The starting design is a nanobody directed at the PhnB protein of Actinomadura. Its structure, like every structure and outcome that follows, is a computed prediction that no experiment has tested.

Target sequence: MNLFPKLVVDDASRAVEFYTTVLGLQETERFETPDEKIVHVRLVHGDVQLTLKDEDAVDAGPTALGLDRSPVIINLDVADPDAVASRMEAGGATVIYPVEDHPYGRMGRLRDPFGHVWIVRRLDGG

Starting nanobody: QVQLQESGGGLVQAGGSLRLSCAASGSVISGGLVGWYRQAPGKQREFVAISYLGRINYAGSVKGRFTISRDNAKNTVYLQMNSLEPEDTAVYYCNVMRGSSEYWGQGTQVTVSA

The predicted pose of the binder on its target:
């Protein structure tokens, strides 16, 4: 059994550039409409999978843009959360809570340029 | 294959300055996410400075003292380090992320004596 999200964004091509560059994910498949809307793209790193699609008027939207609070928070465990959070911020993410030490580990919270919220946390044993 | 080569490390007295350079063998600096990282003995690697899409971020411990810059025409990234303190002693690494590609240099030693 595999479980992974499909993120709905206002510009999936730009989102691919962000997630591949900032998180080091690799694109492995893409399906587009004839007018170049992305209906599915898969990004991977080891066992991690993230999928994306463009917003459309029929089945996917609104995007997370403009929400004060997200109904979904994505957990990302990485070896160096300070570096990952800094790369996300350089790519246009905003810091909700800075990466710092907490009783449950080193973590921070960011909103990416597409409105999705991430907890970036140090991988246990790192 | 693209390679990154750091230079400009060495021994410097506290309060001094050094400028690190990172030369890329291919055209990866333009449009890339470039950064400097450091690892001191007995510590985990930490980010120092990151530059991407006209935005720059510094680690809190170096903000105001260190400056990252790039020269896209020369395929080179720089780190100007001012007001150096013994706690800045580390191996400094250059990193470039571009699309799904990630590049690292071999590192250059910086030693700051009291």
């Amino acid at each position: 059994m595999n479980l992974f999200p499909k993120l709905v964004v206002d510009d999936a091509s730009r989102a691919v550039e962000f997630y591949t560059t900032v998180l080091g994910l690799q694109e492995t498949e893409r399906f587009e409409t004839p007018d170049e809307k992305i209906v599915h793209v898969r990004l991977v790193h080891g066992d991690v999978q993230l999928t994306l699609k463009d917003e459309d008027a029929v089945d996917a939207g609104p995007t997370a843009l403009g929400l004060d609070r997200s109904p979904v928070i994505i957990n990302l465990d990485v070896a160096d959360p300070d570096a990952v959070a800094s790369r996300m911020e350089a790519g246009g993410a905003t810091v909700i809570y800075p990466v710092e030490d907490h009783p449950y580990g080193r973590m921070g919270r960011l909103r990416d340029p597409f409105g999705h919220v991430w907890i970036v946390r140090r991988l246990d044993g790192g | 294959q693209v390679q990154l080569q750091e230079s400009g490390g060495g021994l410097v007295q506290a309060g001094g300055s050094l400028r690190l350079s990172c030369a890329a063998s291919g055209s990866v600096i333009s449009g890339g996410l470039v950064g400097w990282y450091r690892q001191a003995p007995g510590k985990q690697r930490e980010f120092v400075a990151i530059s991407y899409l006209g935005r720059i971020n510094y680690a809190g411990s170096v903000k105001g003292r260190f400056t990252i810059s790039r020269d896209n025409a020369k395929n080179t990234v720089y780190l100007q380090m001012n007001s150096l303190e013994p706690e800045d002693t580390a191996v400094y690494y250059c990193n470039v992320m571009r699309g799904s590609s990630e590049y690292w240099g071999q590192g250059t030693q910086v030693t700051v004596s009291a």

Residues are numbered sequentially along each chain, without an antibody numbering scheme. The nanobody sits across two target helices, one bearing Thr21 and Val22, the other running from Asp82 to Gly91. Its CDR1 residue Leu33 and CDR2 residue Tyr52 touch both. Framework Phe47 and CDR2 residues Ile50, Arg55 and Asn57 line the second helix, while CDR3 reaches the target's Thr21, Gln26 and Arg87. Each new design makes one replacement in the reference, the best design so far, beginning with this one.

## Valine at 57

Does changing asparagine 57 to valine loosen the nanobody's hold? No, the predicted hold becomes much firmer. Asn57 in CDR2 makes a hydrogen bond to the backbone of the target's Ser86, whereas valine packs against Ser86, Glu89 and Ala90. This helix face seems to reward a compact nonpolar group more than one polar bond. The Val57 design becomes the reference.

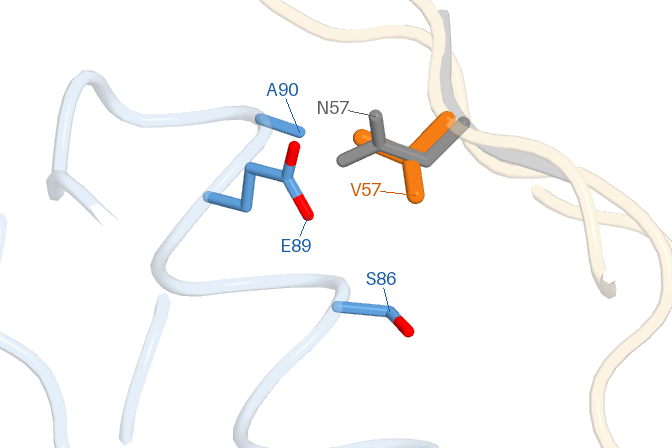
Asparagine 57 to valine beside target Ser86, Glu89 and Ala90, with the old side chain gray, the new one orange and the target blue. These views use one predicted model apiece and draw its polar contacts as dashes; only those that persist from model to model count as bonds in the text.

## Tyrosine at 54

Would we regret ordering glycine 54 to tyrosine? Probably, since predicted binding gets worse. Neither residue keeps contact with the target, and although the binder's Met97 gains packing on target Arg87, the contacts do not explain the decline. Perhaps the CDR2 turn needs glycine's backbone freedom.

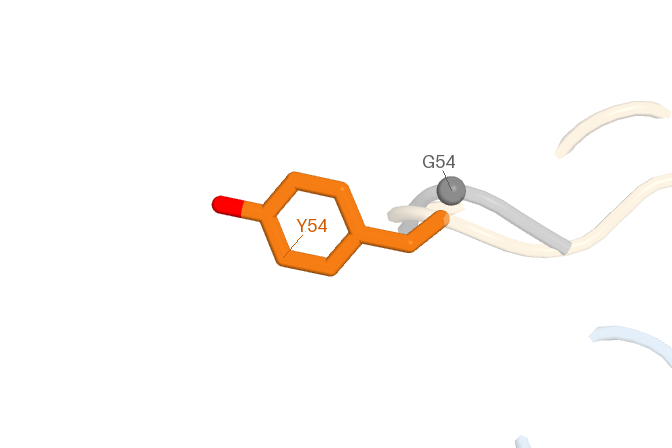
Glycine 54 to tyrosine, with no target residue near enough to draw.

## Asparagine at 99

Is glycine 99 to asparagine predicted to improve on the reference? No, the two are roughly equal. Either residue at this CDR3 position only grazes the target's Thr20 and Thr21. The binder's Met97 picks up target Arg87 without evident benefit, and glycine stays.

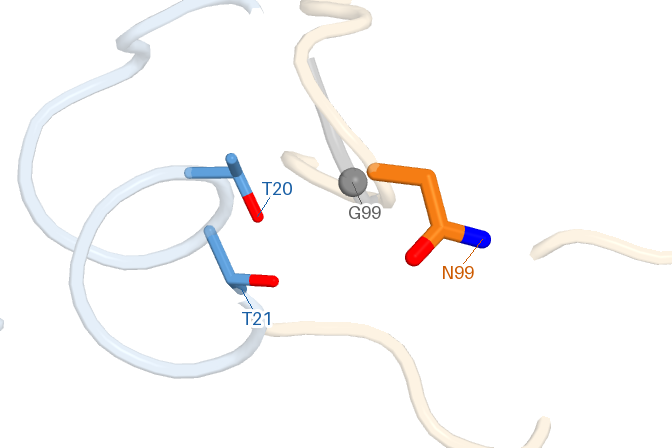
Glycine 99 to asparagine near target Thr20 and Thr21.

## Aspartate at 99

Does glycine 99 to aspartate reduce the hold? Yes, the modelled hold is greatly reduced. The light touch on target Thr20 and Thr21 disappears, binder Phe47 leaves target Ala83, and binder Val57 leaves target Ser86. New hydrogen bonds, from binder Tyr52 to target Thr21 and binder Ser100 to the target's Leu25 backbone, do not compensate. Since similarly sized asparagine is tolerated, the negative charge is the likely cause.

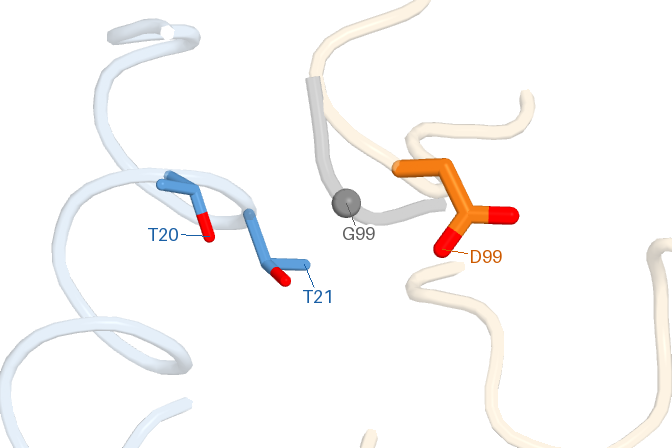
Glycine 99 to aspartate near target Thr20 and Thr21.

## Glutamine at 55

Is arginine 55 to glutamine an order we would regret? Very likely: predicted binding is far worse. Arg55 in CDR2 lies against the target's Ala90 and Gly92, where the helix ends. With glutamine, the nanobody has no reliable placement, so there are no new contacts to compare. Arginine's reach or charge may be what is missed.

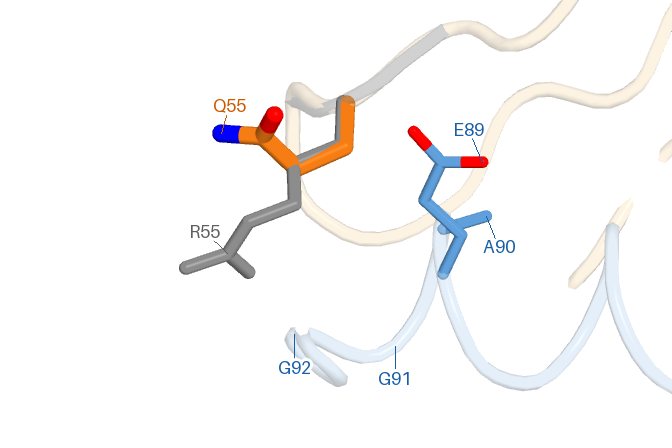
Arginine 55 to glutamine near target Glu89, Ala90 and Gly92.

## Phenylalanine at 52

Should we expect tyrosine 52 to phenylalanine to beat the reference? No, it is a large step backward. Tyr52 spans the target's Thr21, Val22, Ala90 and Gly91, while the phenylalanine design finds no convincing position on the target. Only a hydroxyl is removed, which suggests that it matters, though the reference's packing contacts do not show why.

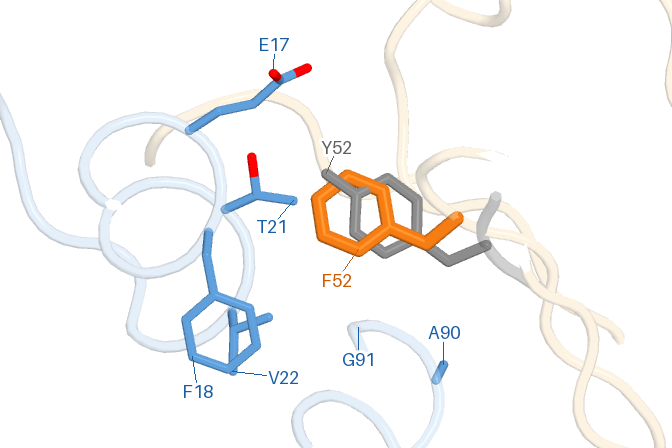
Tyrosine 52 to phenylalanine among target Thr21, Val22, Ala90 and Gly91.

## Tyrosine at 33

Does leucine 33 to tyrosine weaken the grip? Yes, the predicted grip is much weaker. Leu33 fits against the target's Thr21 and Arg87, and with tyrosine there the arrangement of the complex becomes uncertain. A bulky, rigid ring may not fit where the two helices meet.

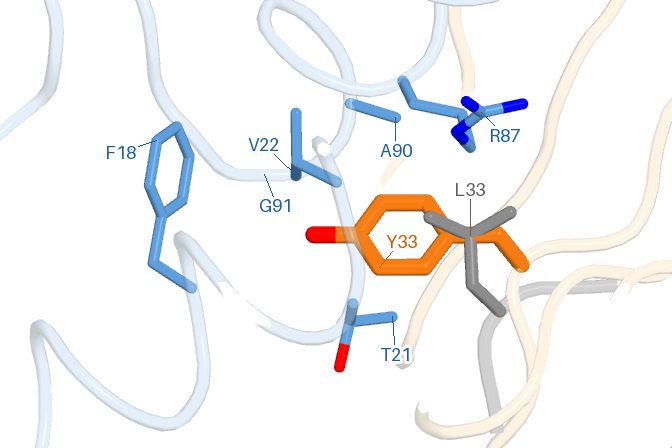
Leucine 33 to tyrosine near target Thr21, Val22 and Arg87.

## Glycine at 100

Would ordering serine 100 to glycine be cause for regret? No, it improves predicted binding. Ser100 in CDR3 rests on the target's Gln26, whereas glycine forms a backbone-to-backbone hydrogen bond with target Thr20. The binder's Met97 also gains packing on target Thr21 and Arg87. Shedding the side chain plausibly lets the loop settle closer. This design, with Val57 and Gly100, is now the reference.

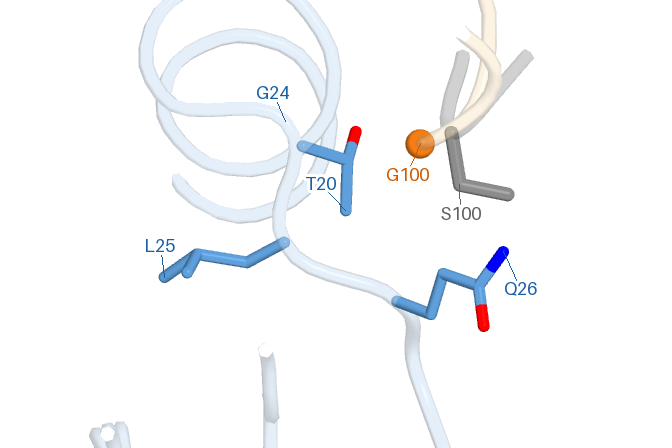
Serine 100 to glycine near target Thr20 and Gln26.

## Asparagine at 99, beside Gly100

Is glycine 99 to asparagine an improvement on this new reference? No, the prediction is about level. Both residues merely brush the target's Thr20 and Thr21. The backbone of binder Gly100 gains a hydrogen bond to target Gln26 while binder Met97 loses target Thr21, apparently an even trade. The reference is unchanged.

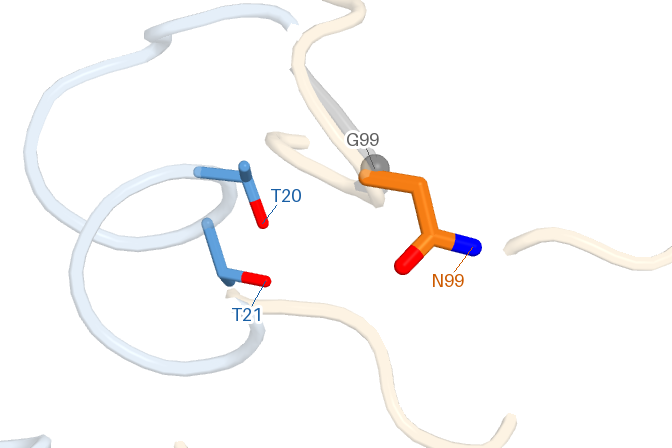
Glycine 99 to asparagine in the Gly100 design, near target Thr20 and Thr21.

## Proline at 56

Does isoleucine 56 to proline lessen the hold? Yes, the computed hold is reduced. Neither residue has a lasting target contact, but binder Arg55 loses target Gly92 and binder Met97 loses target Thr21. Proline restricts the backbone and may shift CDR2, disturbing the residues that do touch.

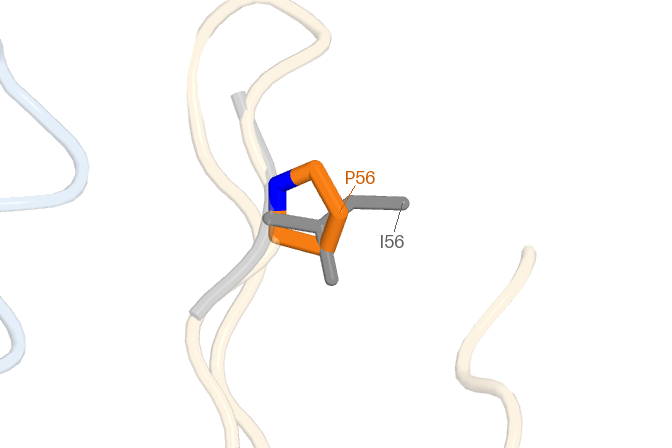
Isoleucine 56 to proline, with no target residue close enough to show.

## Tyrosine at 54, with Gly100 present

Would we be sorry to order glycine 54 to tyrosine now? Probably, as predicted binding again declines. Position 54 stays clear of the target with either residue. The contacts offer no explanation, but the repeated result fits a loop that prefers glycine for its own shape.

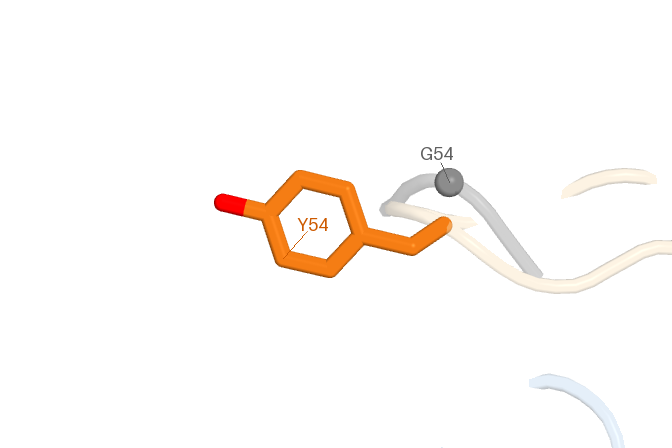
Glycine 54 to tyrosine in the Gly100 design, with no target residue within drawing range.

## Leucine at 97

Does methionine 97 to leucine come out ahead of the reference? No, it is predicted to be a step backward. Met97 in CDR3 touches both Thr21 and Arg87 of the target, and leucine keeps only Arg87. Both are hydrophobic, but the longer, unbranched methionine seems better able to bridge the helices.

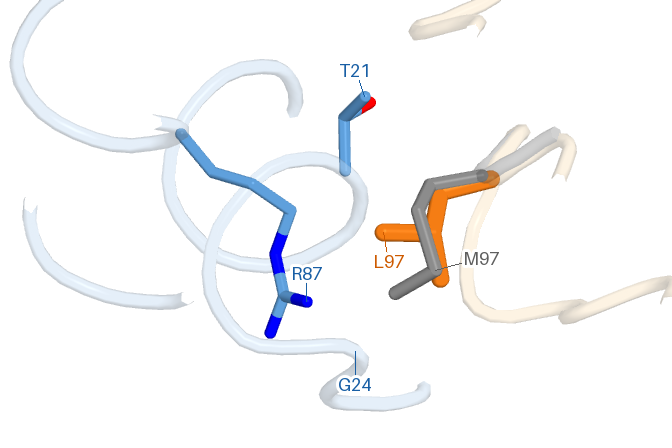
Methionine 97 to leucine near target Thr21 and Arg87.

## Aspartate at 100

Does glycine 100 to aspartate slacken the hold? Yes, and the predicted loss is large. Aspartate gives up the backbone bond to target Thr20 and leans on target Gln26, as serine does. The backbone of binder Gly99 gains a hydrogen bond to target Thr21, but that is not enough. A side chain appears to obstruct the loop's better arrangement, and charge may add to the cost.

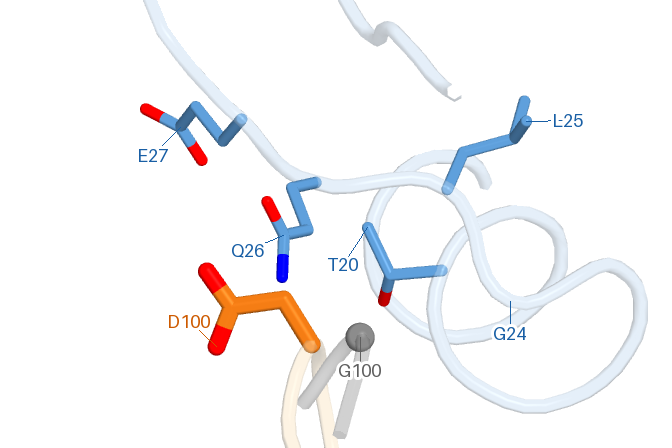
Glycine 100 to aspartate near target Thr20, Gln26 and Glu27.

## Lysine at 98

Is arginine 98 to lysine a purchase we would regret? Not really, since predicted binding is essentially unchanged. Neither side chain at this CDR3 position engages the target steadily, and both are positive, so the interface probably notices little. Arginine stays.

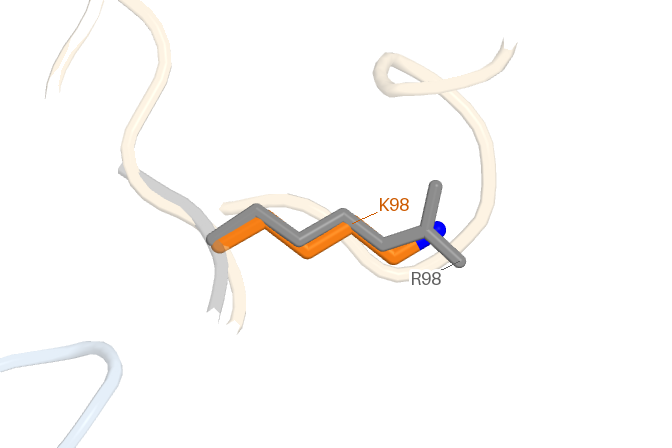
Arginine 98 to lysine, with no target residue near enough to appear.

## Tyrosine at 55

Is arginine 55 to tyrosine expected to surpass the reference? No, it falls far behind. In place of arginine's packing on target Ala90 and Gly92, we get no dependable picture of the complex. Tyrosine is large, so size alone seems insufficient without arginine's flexibility or charge.

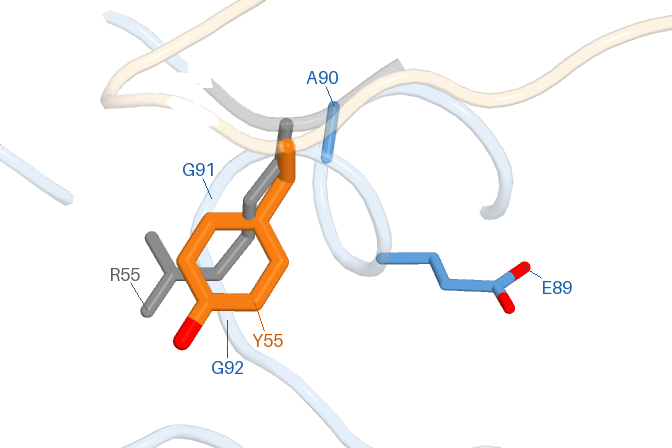
Arginine 55 to tyrosine near target Glu89, Ala90 and Gly92.

## Phenylalanine at 52, with Gly100 present

Does tyrosine 52 to phenylalanine reduce the hold of the current reference? Yes, the modelled hold is weaker. This time the ring keeps its packing on target Thr21, Val22, Ala90 and Gly91, but the hydrogen bond that tyrosine makes to Thr21 in this reference is lost. That points to the hydroxyl as a useful anchor.

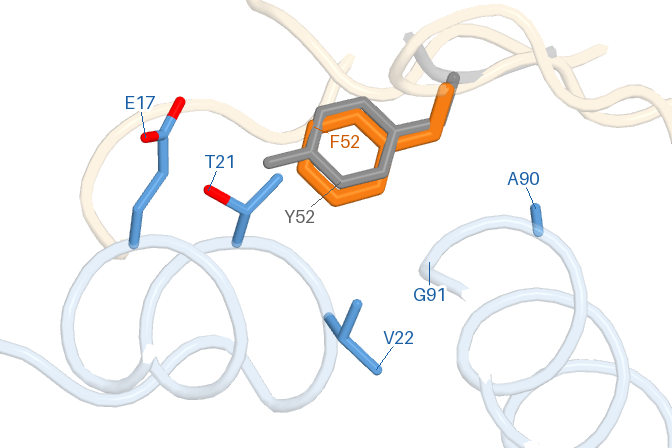
Tyrosine 52 to phenylalanine in the Gly100 design, among target Thr21, Val22, Ala90 and Gly91.

## Threonine at 100

Would we regret an order for glycine 100 to threonine? Most likely, because predicted binding is much worse. Threonine also trades the backbone bond with target Thr20 for packing on target Gln26. It is neutral, so charge cannot be the whole story here. Serine, aspartate and threonine all trail glycine, suggesting that the side chain itself is the obstacle.

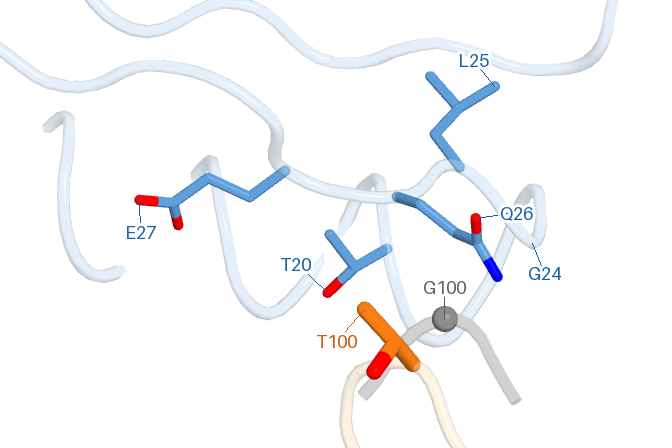
Glycine 100 to threonine near target Thr20 and Gln26.

## Valine at 55

Is arginine 55 to valine predicted to better the reference? No, it is a long step backward. Valine still touches target Ala90 but no longer reaches Gly92. Glutamine, tyrosine and valine all lack a positive charge, which could suit the end of a helix near the target's acidic Glu89. That remains an inference, as no salt bridge is seen.

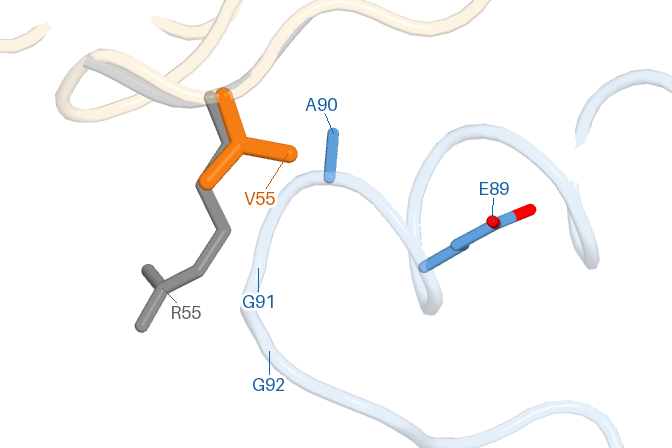
Arginine 55 to valine near target Glu89, Ala90 and Gly92.

## What the target wants

The best design overall carries asparagine 57 to valine and serine 100 to glycine. It is predicted to bind far better than the starting nanobody, with moderate confidence in the modelled interface.

Its sequence: QVQLQESGGGLVQAGGSLRLSCAASGSVISGGLVGWYRQAPGKQREFVAISYLGRIVYAGSVKGRFTISRDNAKNTVYLQMNSLEPEDTAVYYCNVMRGGSEYWGQGTQVTVSA

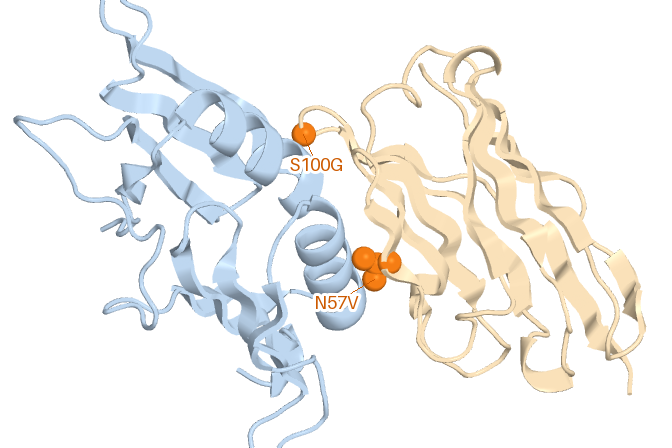
The whole final complex, with the target pale blue, the binder pale orange and the side chains that differ from the start as orange spheres.

The predictions favor a binder that bridges both target helices, with an aliphatic Leu33, a long, flexible Met97, and a Tyr52 that offers both ring and hydroxyl to the target's Thr21. Along the second helix they favor compact, nonpolar Val57 against target Glu89 and Ala90, and long, positive Arg55 at target Ala90 and Gly92. Binder Tyr37, Phe47 and Ile50 also pack on this helix, though their alternatives are untested. At binder position 100, glycine is preferred, its backbone bonding to target Thr20.

The binder tolerates lysine at 98 and asparagine at 99 without predicted gain. The predictions argue against tyrosine at 33, leucine at 97, removing the hydroxyl at 52, giving up arginine at 55, aspartate at 99 and a side chain at 100. They also disfavor tyrosine at 54 and proline at 56, positions that seem to shape CDR2 without touching the target.